Designing a helical minibinder against a ribosome hibernation promoting factor

A helical binder faced a mixed chemical problem at this site. The target's strands offered greasy and aromatic side chains, but these lay among charged and polar groups, with loops alongside. Covering such a surface meant burying hydrocarbon without stranding groups that would otherwise bond to water. The target was the ribosome hibernation promoting factor of Candidatus Kinetoplastibacterium, possibly just one domain of it. All structures and binding effects described here were computed, not measured.

Target sequence: MNLNIIGRNVEITAAMQEYISKKLSNTLLRIEDELYASVAVYIEHKQHNIEINIRHINKTILHCKSSDTNLYDAIDDLSEKVERQLIKLKEKEKEKYF

Starting binder, 72 residues: SMKELILKYWALNNELYQLAYKLGSEELNSIVPEISRAVEEALDEGDEEEISKLLEIMEKIVEAAKKALAAQ

Predicted structure:
Amino acid sequence: MNLNIIGRNVEITAAMQEYISKKLSNTLLRIEDELYASVAVYIEHKQHNIEINIRHINKTILHCKSSDTNLYDAIDDLSEKVERQLIKLKEKEKEKYF
Amino acid sequence: SMKELILKYWALNNELYQLAYKLGSEELNSIVPEISRAVEEALDEGDEEEISKLLEIMEKIVEAAKKALAAQ
């Protein structure tokens, strides 16, 4: 898994980077294909926003966004959304190979 | 390779957002999301030539932004 984490108008601390990486790695390591995941963190309308774009080399496969006044709650919510969407995509890929 | 182009894009995109933040530049805050969107579209199409062209533009913007920051 290739993971990029960027703050658009916030500083990404080591603690934030570690937490994001840990939460997403637990989900994304289940995917056998080589994935490219880019995470953006920003403050807008007095909320912490976190977005993720996950792609194969030639195709975006999902995009999720979460917002919360607490950044770590937003990260947890995002991780749950990503997991749900990846499970759906994985089920569709099984059907495709048959 | 597309992997090298994706990784180069991430490095340049990260640097542009950091430079925009440090400069407080409204111009960069407006431009960076637009060029990022164009790169993402070219990535989805697998258009390596267009990706390379856009990344060259990003490199020039990074160079100009670094000069502006050093002048502060």

The binder met the target with its first and second helices. Each trial altered the current lead, the best design up to that point, and was judged against it.

Trial 1 changed tyrosine 21 to histidine in the first helix, where the tyrosine rested against the target's loop residue Asn9. Predicted binding was essentially unchanged, and the starting design remained the lead. Histidine kept the contact, suggesting that a smaller ring could do the same job, although the binder's Glu40 lost its salt bridge to target Arg55.

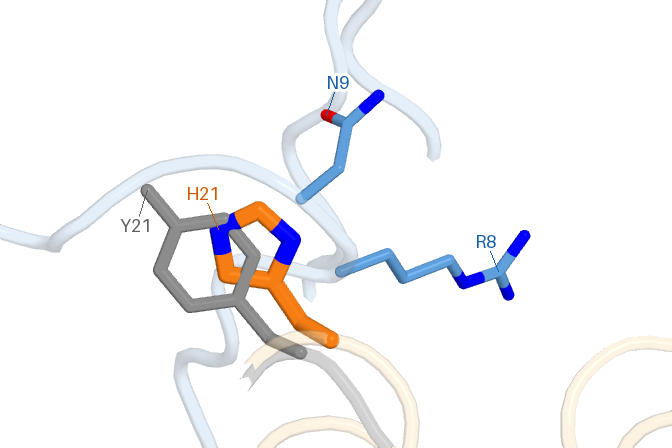
Tyrosine 21 to histidine near target Arg8 and Asn9, with the old side chain in gray, the new in orange and target residues in blue. In every panel, a dashed line is a polar contact in that particular model; the text counts only contacts that most of the models share.

Trial 2 changed isoleucine 6 to arginine. This first-helix residue had nestled against target Tyr36 and Ile57. The modelled interface deteriorated. Arginine still touched Tyr36 and hydrogen-bonded to the Ile57 backbone, but it brought a positive charge close to target Arg55. Repulsion probably contributed, as did the loss of the neighboring contacts made by binder Met2 and Lys3.

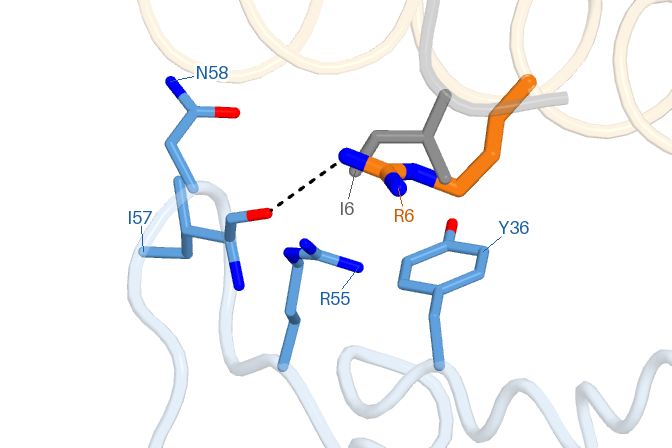
Isoleucine 6 to arginine, with target Tyr36, Arg55, Ile57 and Asn58.

Trial 3 changed asparagine 29 to tyrosine, at a second-helix position that had no steady contact with the target. The variant was a better predicted binder and became the current lead. Tyr29 lay against target Asn9 and hydrogen-bonded to the backbone of Arg8. The larger side chain apparently bridged a gap that asparagine had left open.

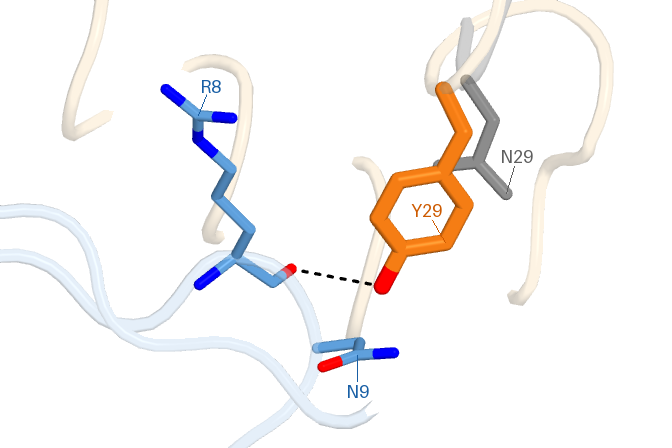
Asparagine 29 to tyrosine, with target Arg8 and Asn9.

Trial 4 combined asparagine 14 to glutamine with tyrosine 29 to aspartate. Asn14, in the first helix, had hydrogen-bonded to target Asn4 and touched target Ile6, while Tyr29 held the loop at Arg8 and Asn9. The pair underperformed in silico. Gln14 stayed on Ile6 but bonded to the target's Ile5 backbone instead, and Asp29 made no lasting contact. Losing the loop contact was a plausible cause, though the two changes were not separated.

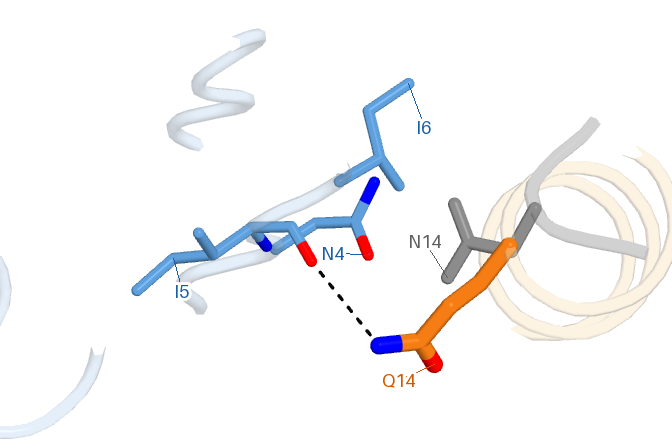
Asparagine 14 to glutamine, with target Asn4, Ile5 and Ile6.

Trial 5 changed tyrosine 17 to phenylalanine, removing the hydroxyl from a first-helix ring that lay on target Ile6 and Arg8. The result was a poorer predicted binder. Phenylalanine touched the same residues, so the contacts did not explain the decline.

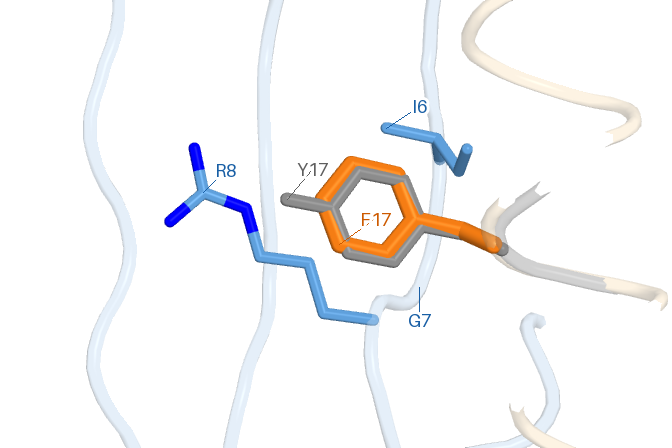
Tyrosine 17 to phenylalanine, with target Ile6, Gly7 and Arg8.

Trial 6 changed lysine 3 to leucine. Near the start of the first helix, the lysine had formed a salt bridge with target Glu34 and leaned on Tyr36. Predicted binding deteriorated sharply, and the binder could no longer be placed on the target with confidence. Leucine could not pair with the acid, but without a reliable structure the cause remained uncertain.

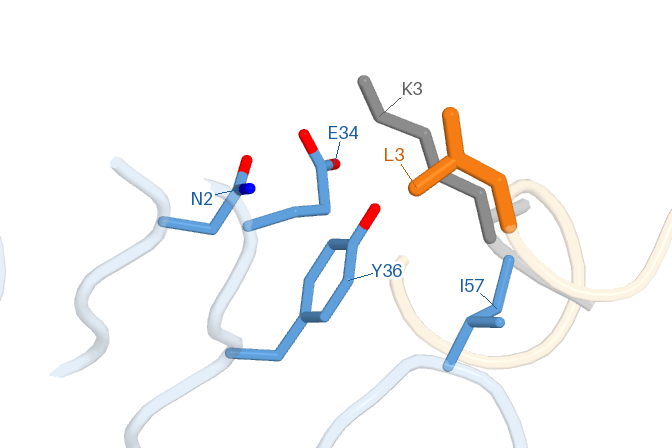
Lysine 3 to leucine, with target Asn2, Glu34, Tyr36 and Ile57.

Trial 7 changed tyrosine 17 to glycine, deleting the side chain that covered target Ile6 and Arg8. This was a far poorer predicted binder. Glycine only grazed the strand and loop there, while binder Asn14 lost contact with target Ile6 and Tyr29 lost its hydrogen bond. The ring probably supported its neighbors as well as filling space, and glycine's flexibility may also have weakened the helix.

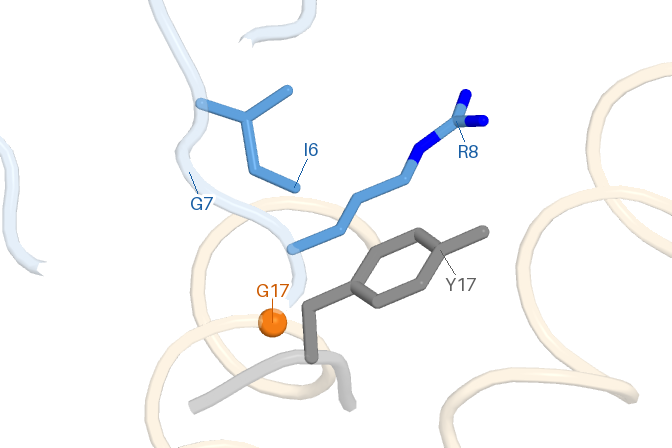
Tyrosine 17 to glycine, with target Ile6, Gly7 and Arg8.

Trial 8 paired isoleucine 6 to phenylalanine with tyrosine 29 to lysine. The isoleucine had contacted target Tyr36 and Ile57, and the tyrosine Arg8 and Asn9. The modelled interface deteriorated. Phe6 kept both partners, but binder Met2, Lys3 and Trp10 each gave up some packing as new contacts formed elsewhere, and Lys29 hardly reached the loop. Either a bulky ring shifting the helix or the loosened loop contact could have been responsible.

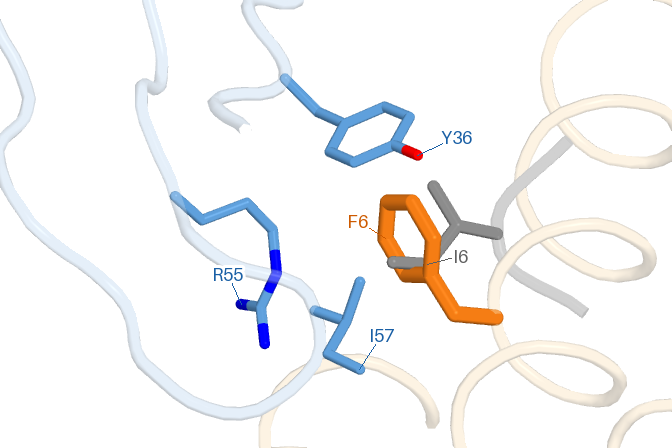
Isoleucine 6 to phenylalanine, with target Tyr36, Arg55 and Ile57.

Trial 9 made the changes asparagine 14 to threonine and glutamate 40 to tyrosine. Asn14 had engaged target Asn4 and Ile6, whereas Glu40, in the second helix, only brushed Asn53 and Arg55 in the current lead. The design underperformed in silico. Thr14 preserved the asparagine's contacts and Tyr40 settled against Arg55, but binder Leu43 stopped packing on that arginine and Asp44 lost its hydrogen bonds to target Thr60. The new ring may have displaced more useful interactions, though it was never tested alone.

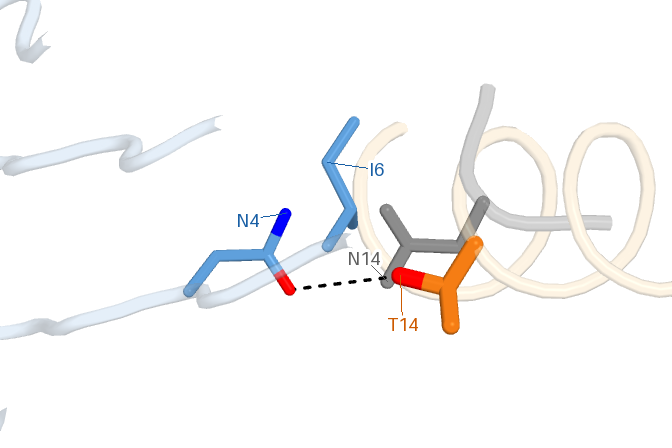
Asparagine 14 to threonine, with target Asn4 and Ile6.

Trial 10 changed tyrosine 21 to arginine. In the current lead, this tyrosine touched target Asn9 and Glu11. The modelled interface improved, and Arg21 was carried forward alongside Tyr29. The arginine stretched along target Arg8, Asn9 and Val10 and hydrogen-bonded to the backbones of Gly7, Arg8 and Val10. Its guanidinium group can donate hydrogen bonds in several directions, which likely suited the loop's carbonyl oxygens better than a tyrosine or histidine ring did.

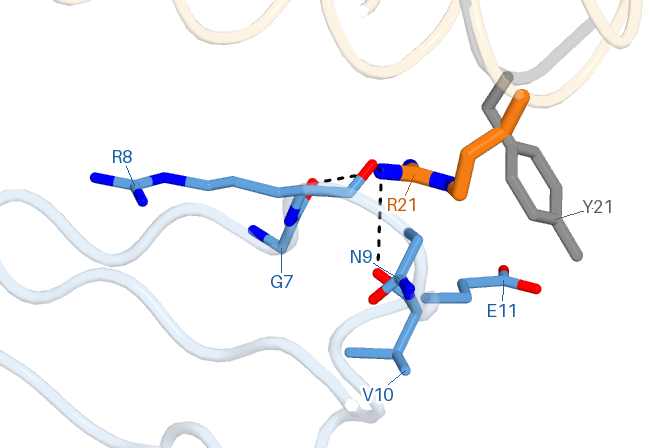
Tyrosine 21 to arginine, with the target stretch from Gly7 to Glu11.

Trial 11 changed tyrosine 17 to arginine, one helical turn away, where the ring sat on target Ile6 and Arg8. The variant underperformed badly in silico. Arg17 kept Ile6 but lost Arg8, and binder Trp10, Asn14 and Arg21 each lost an interaction. A positive charge may have been unwelcome so near target Arg8 and binder Arg21, and a flexible chain was probably a poor substitute for the ring.

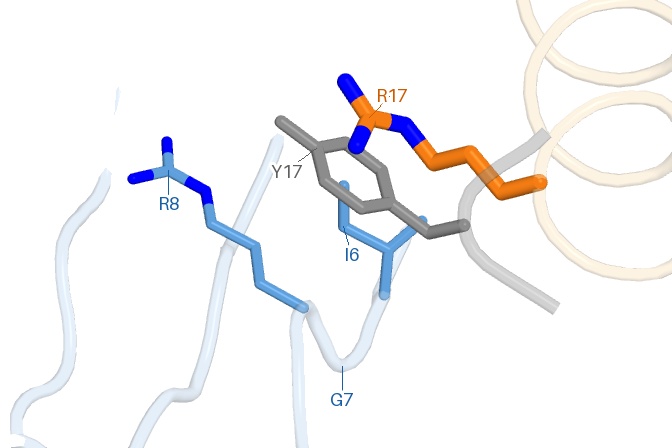
Tyrosine 17 to arginine, with target Ile6, Gly7 and Arg8.

Trial 12 combined asparagine 13 to glutamine with tyrosine 29 to phenylalanine. Asn13, in the first helix, scarcely reached target Ile6, and Tyr29 by now only packed against Asn9, without its earlier hydrogen bond. The pair outperformed the current lead in silico, and both changes were kept. The longer Gln13 rested on Ile6, while Phe29 maintained the Asn9 contact. Extra reach or the removal of an idle hydroxyl could have helped, but neither could be credited alone.

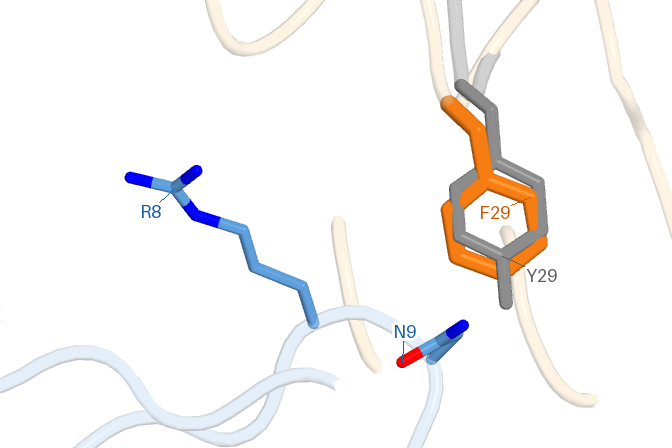
Tyrosine 29 to phenylalanine, with target Arg8 and Asn9.

Trial 13 joined lysine 3 to leucine with aspartate 44 to leucine. Lys3 had engaged target Glu34 and Tyr36. Asp44, in the second helix, had formed a salt bridge with Arg55 and hydrogen bonds to the side chain and backbone of Thr60. The modelled interface deteriorated severely. The leucines touched Tyr36 and Thr60 respectively, but all those polar bonds were gone. Because Leu3 had already been very damaging alone, the cost of replacing Asp44 remained unknown.

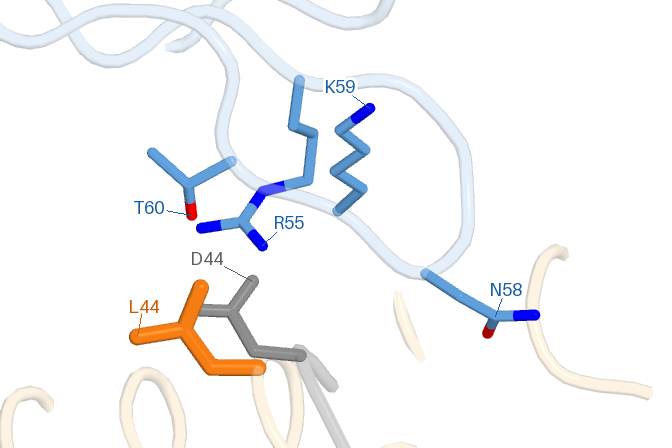
Aspartate 44 to leucine, with target Arg55, Asn58, Lys59 and Thr60.

Trial 14 changed lysine 3 to serine, again replacing the partner of target Glu34 and Tyr36. Predicted binding held about level, and the lead kept its lysine. Serine gave up the salt bridge but hydrogen-bonded to Tyr36. The bridge therefore seemed dispensable, and leucine's trouble more likely came from its shape or its inability to make a polar bond.

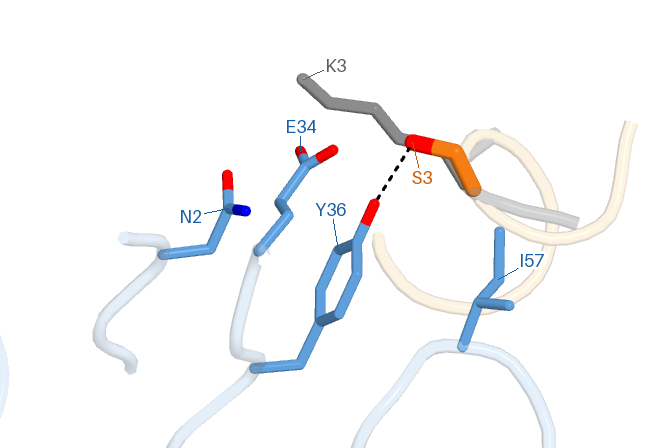
Lysine 3 to serine, with target Asn2, Glu34, Tyr36 and Ile57.

Trial 15 changed phenylalanine 29 to isoleucine, replacing the ring that lay against target Asn9. The two designs performed about equally in silico, so Phe29 stayed. Isoleucine touched both Arg8 and Asn9, although binder Arg21 lost its bond to the Arg8 backbone. Hydrophobic bulk, aromatic or not, appeared sufficient here.

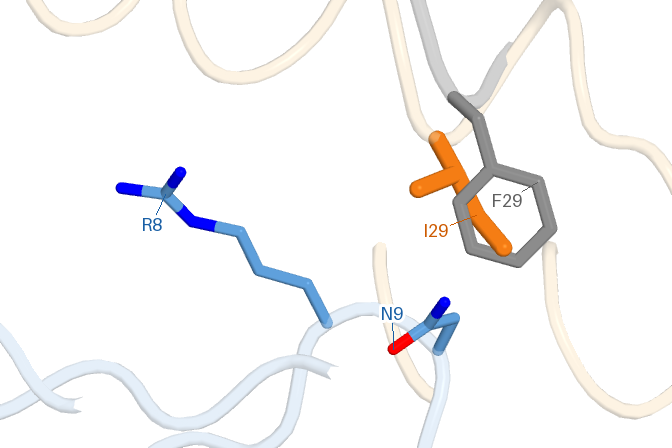
Phenylalanine 29 to isoleucine, with target Arg8 and Asn9.

Trial 16 changed arginine 21 to tyrosine, restoring the original residue where arginine had gripped the target from Gly7 to Val10. The reversion was a much poorer predicted binder. Tyrosine touched only Asn9 and made none of the backbone hydrogen bonds, supporting the inference that these were the source of arginine's advantage.

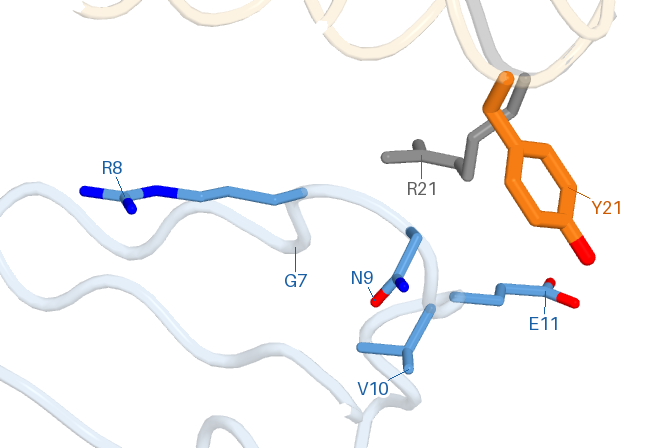
Arginine 21 to tyrosine, with the target stretch from Gly7 to Glu11.

Trial 17 changed tryptophan 10 to glutamate. From the first helix, the tryptophan had spread across target Asn2, Asn4, Tyr36, Ala37 and Ser38. The modelled interface deteriorated greatly. Glutamate reached only Asn4. The broad indole ring had covered parts of two strands, which a smaller, charged side chain presumably could not do.

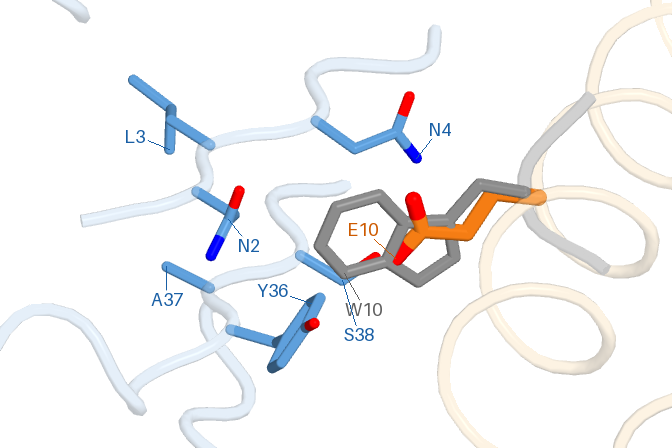
Tryptophan 10 to glutamate, with target Asn2 to Asn4 and Tyr36 to Ser38.

The best design overall came from trial 12 and carried asparagine 13 to glutamine, tyrosine 21 to arginine and asparagine 29 to phenylalanine. It was a far better predicted binder than the starting design, with a confidently modelled interface.

Final binder: SMKELILKYWALQNELYQLARKLGSEELFSIVPEISRAVEEALDEGDEEEISKLLEIMEKIVEAAKKALAAQ

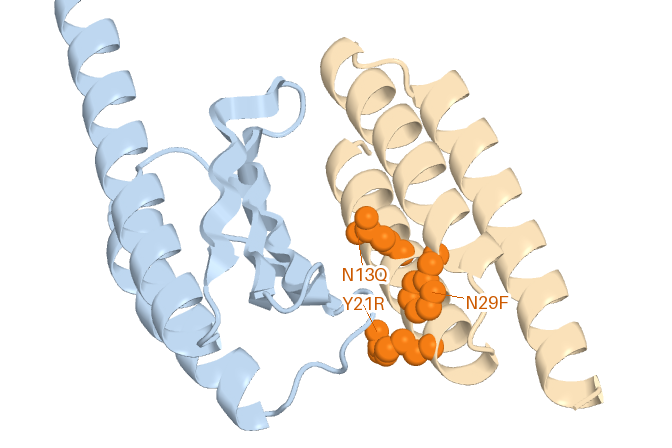
The final complex, with the target in pale blue, the binder in pale orange and the side chains that differ from the start as orange spheres.

For this target, the predictions favored a first helix with tryptophan at 10 across the strands, tyrosine at 17 over target Ile6 and Arg8, and arginine at 21 bonding to the loop backbone. They favored a polar residue, lysine or serine, at binder position 3, isoleucine at 6 against target Tyr36 and Ile57, and a sizeable hydrophobic side chain at 29 against Asn9. Gln13, Asn14 and Asp44 also belonged to the preferred binder, the aspartate holding target Arg55 and Thr60, but these positions were varied only in pairs.

The predictions argued against leucine at binder position 3, arginine at 6, glutamate at 10, and glycine, arginine or even phenylalanine at 17. With less certainty, they also discouraged charged residues at 29 and bulky rings at 6 or 40.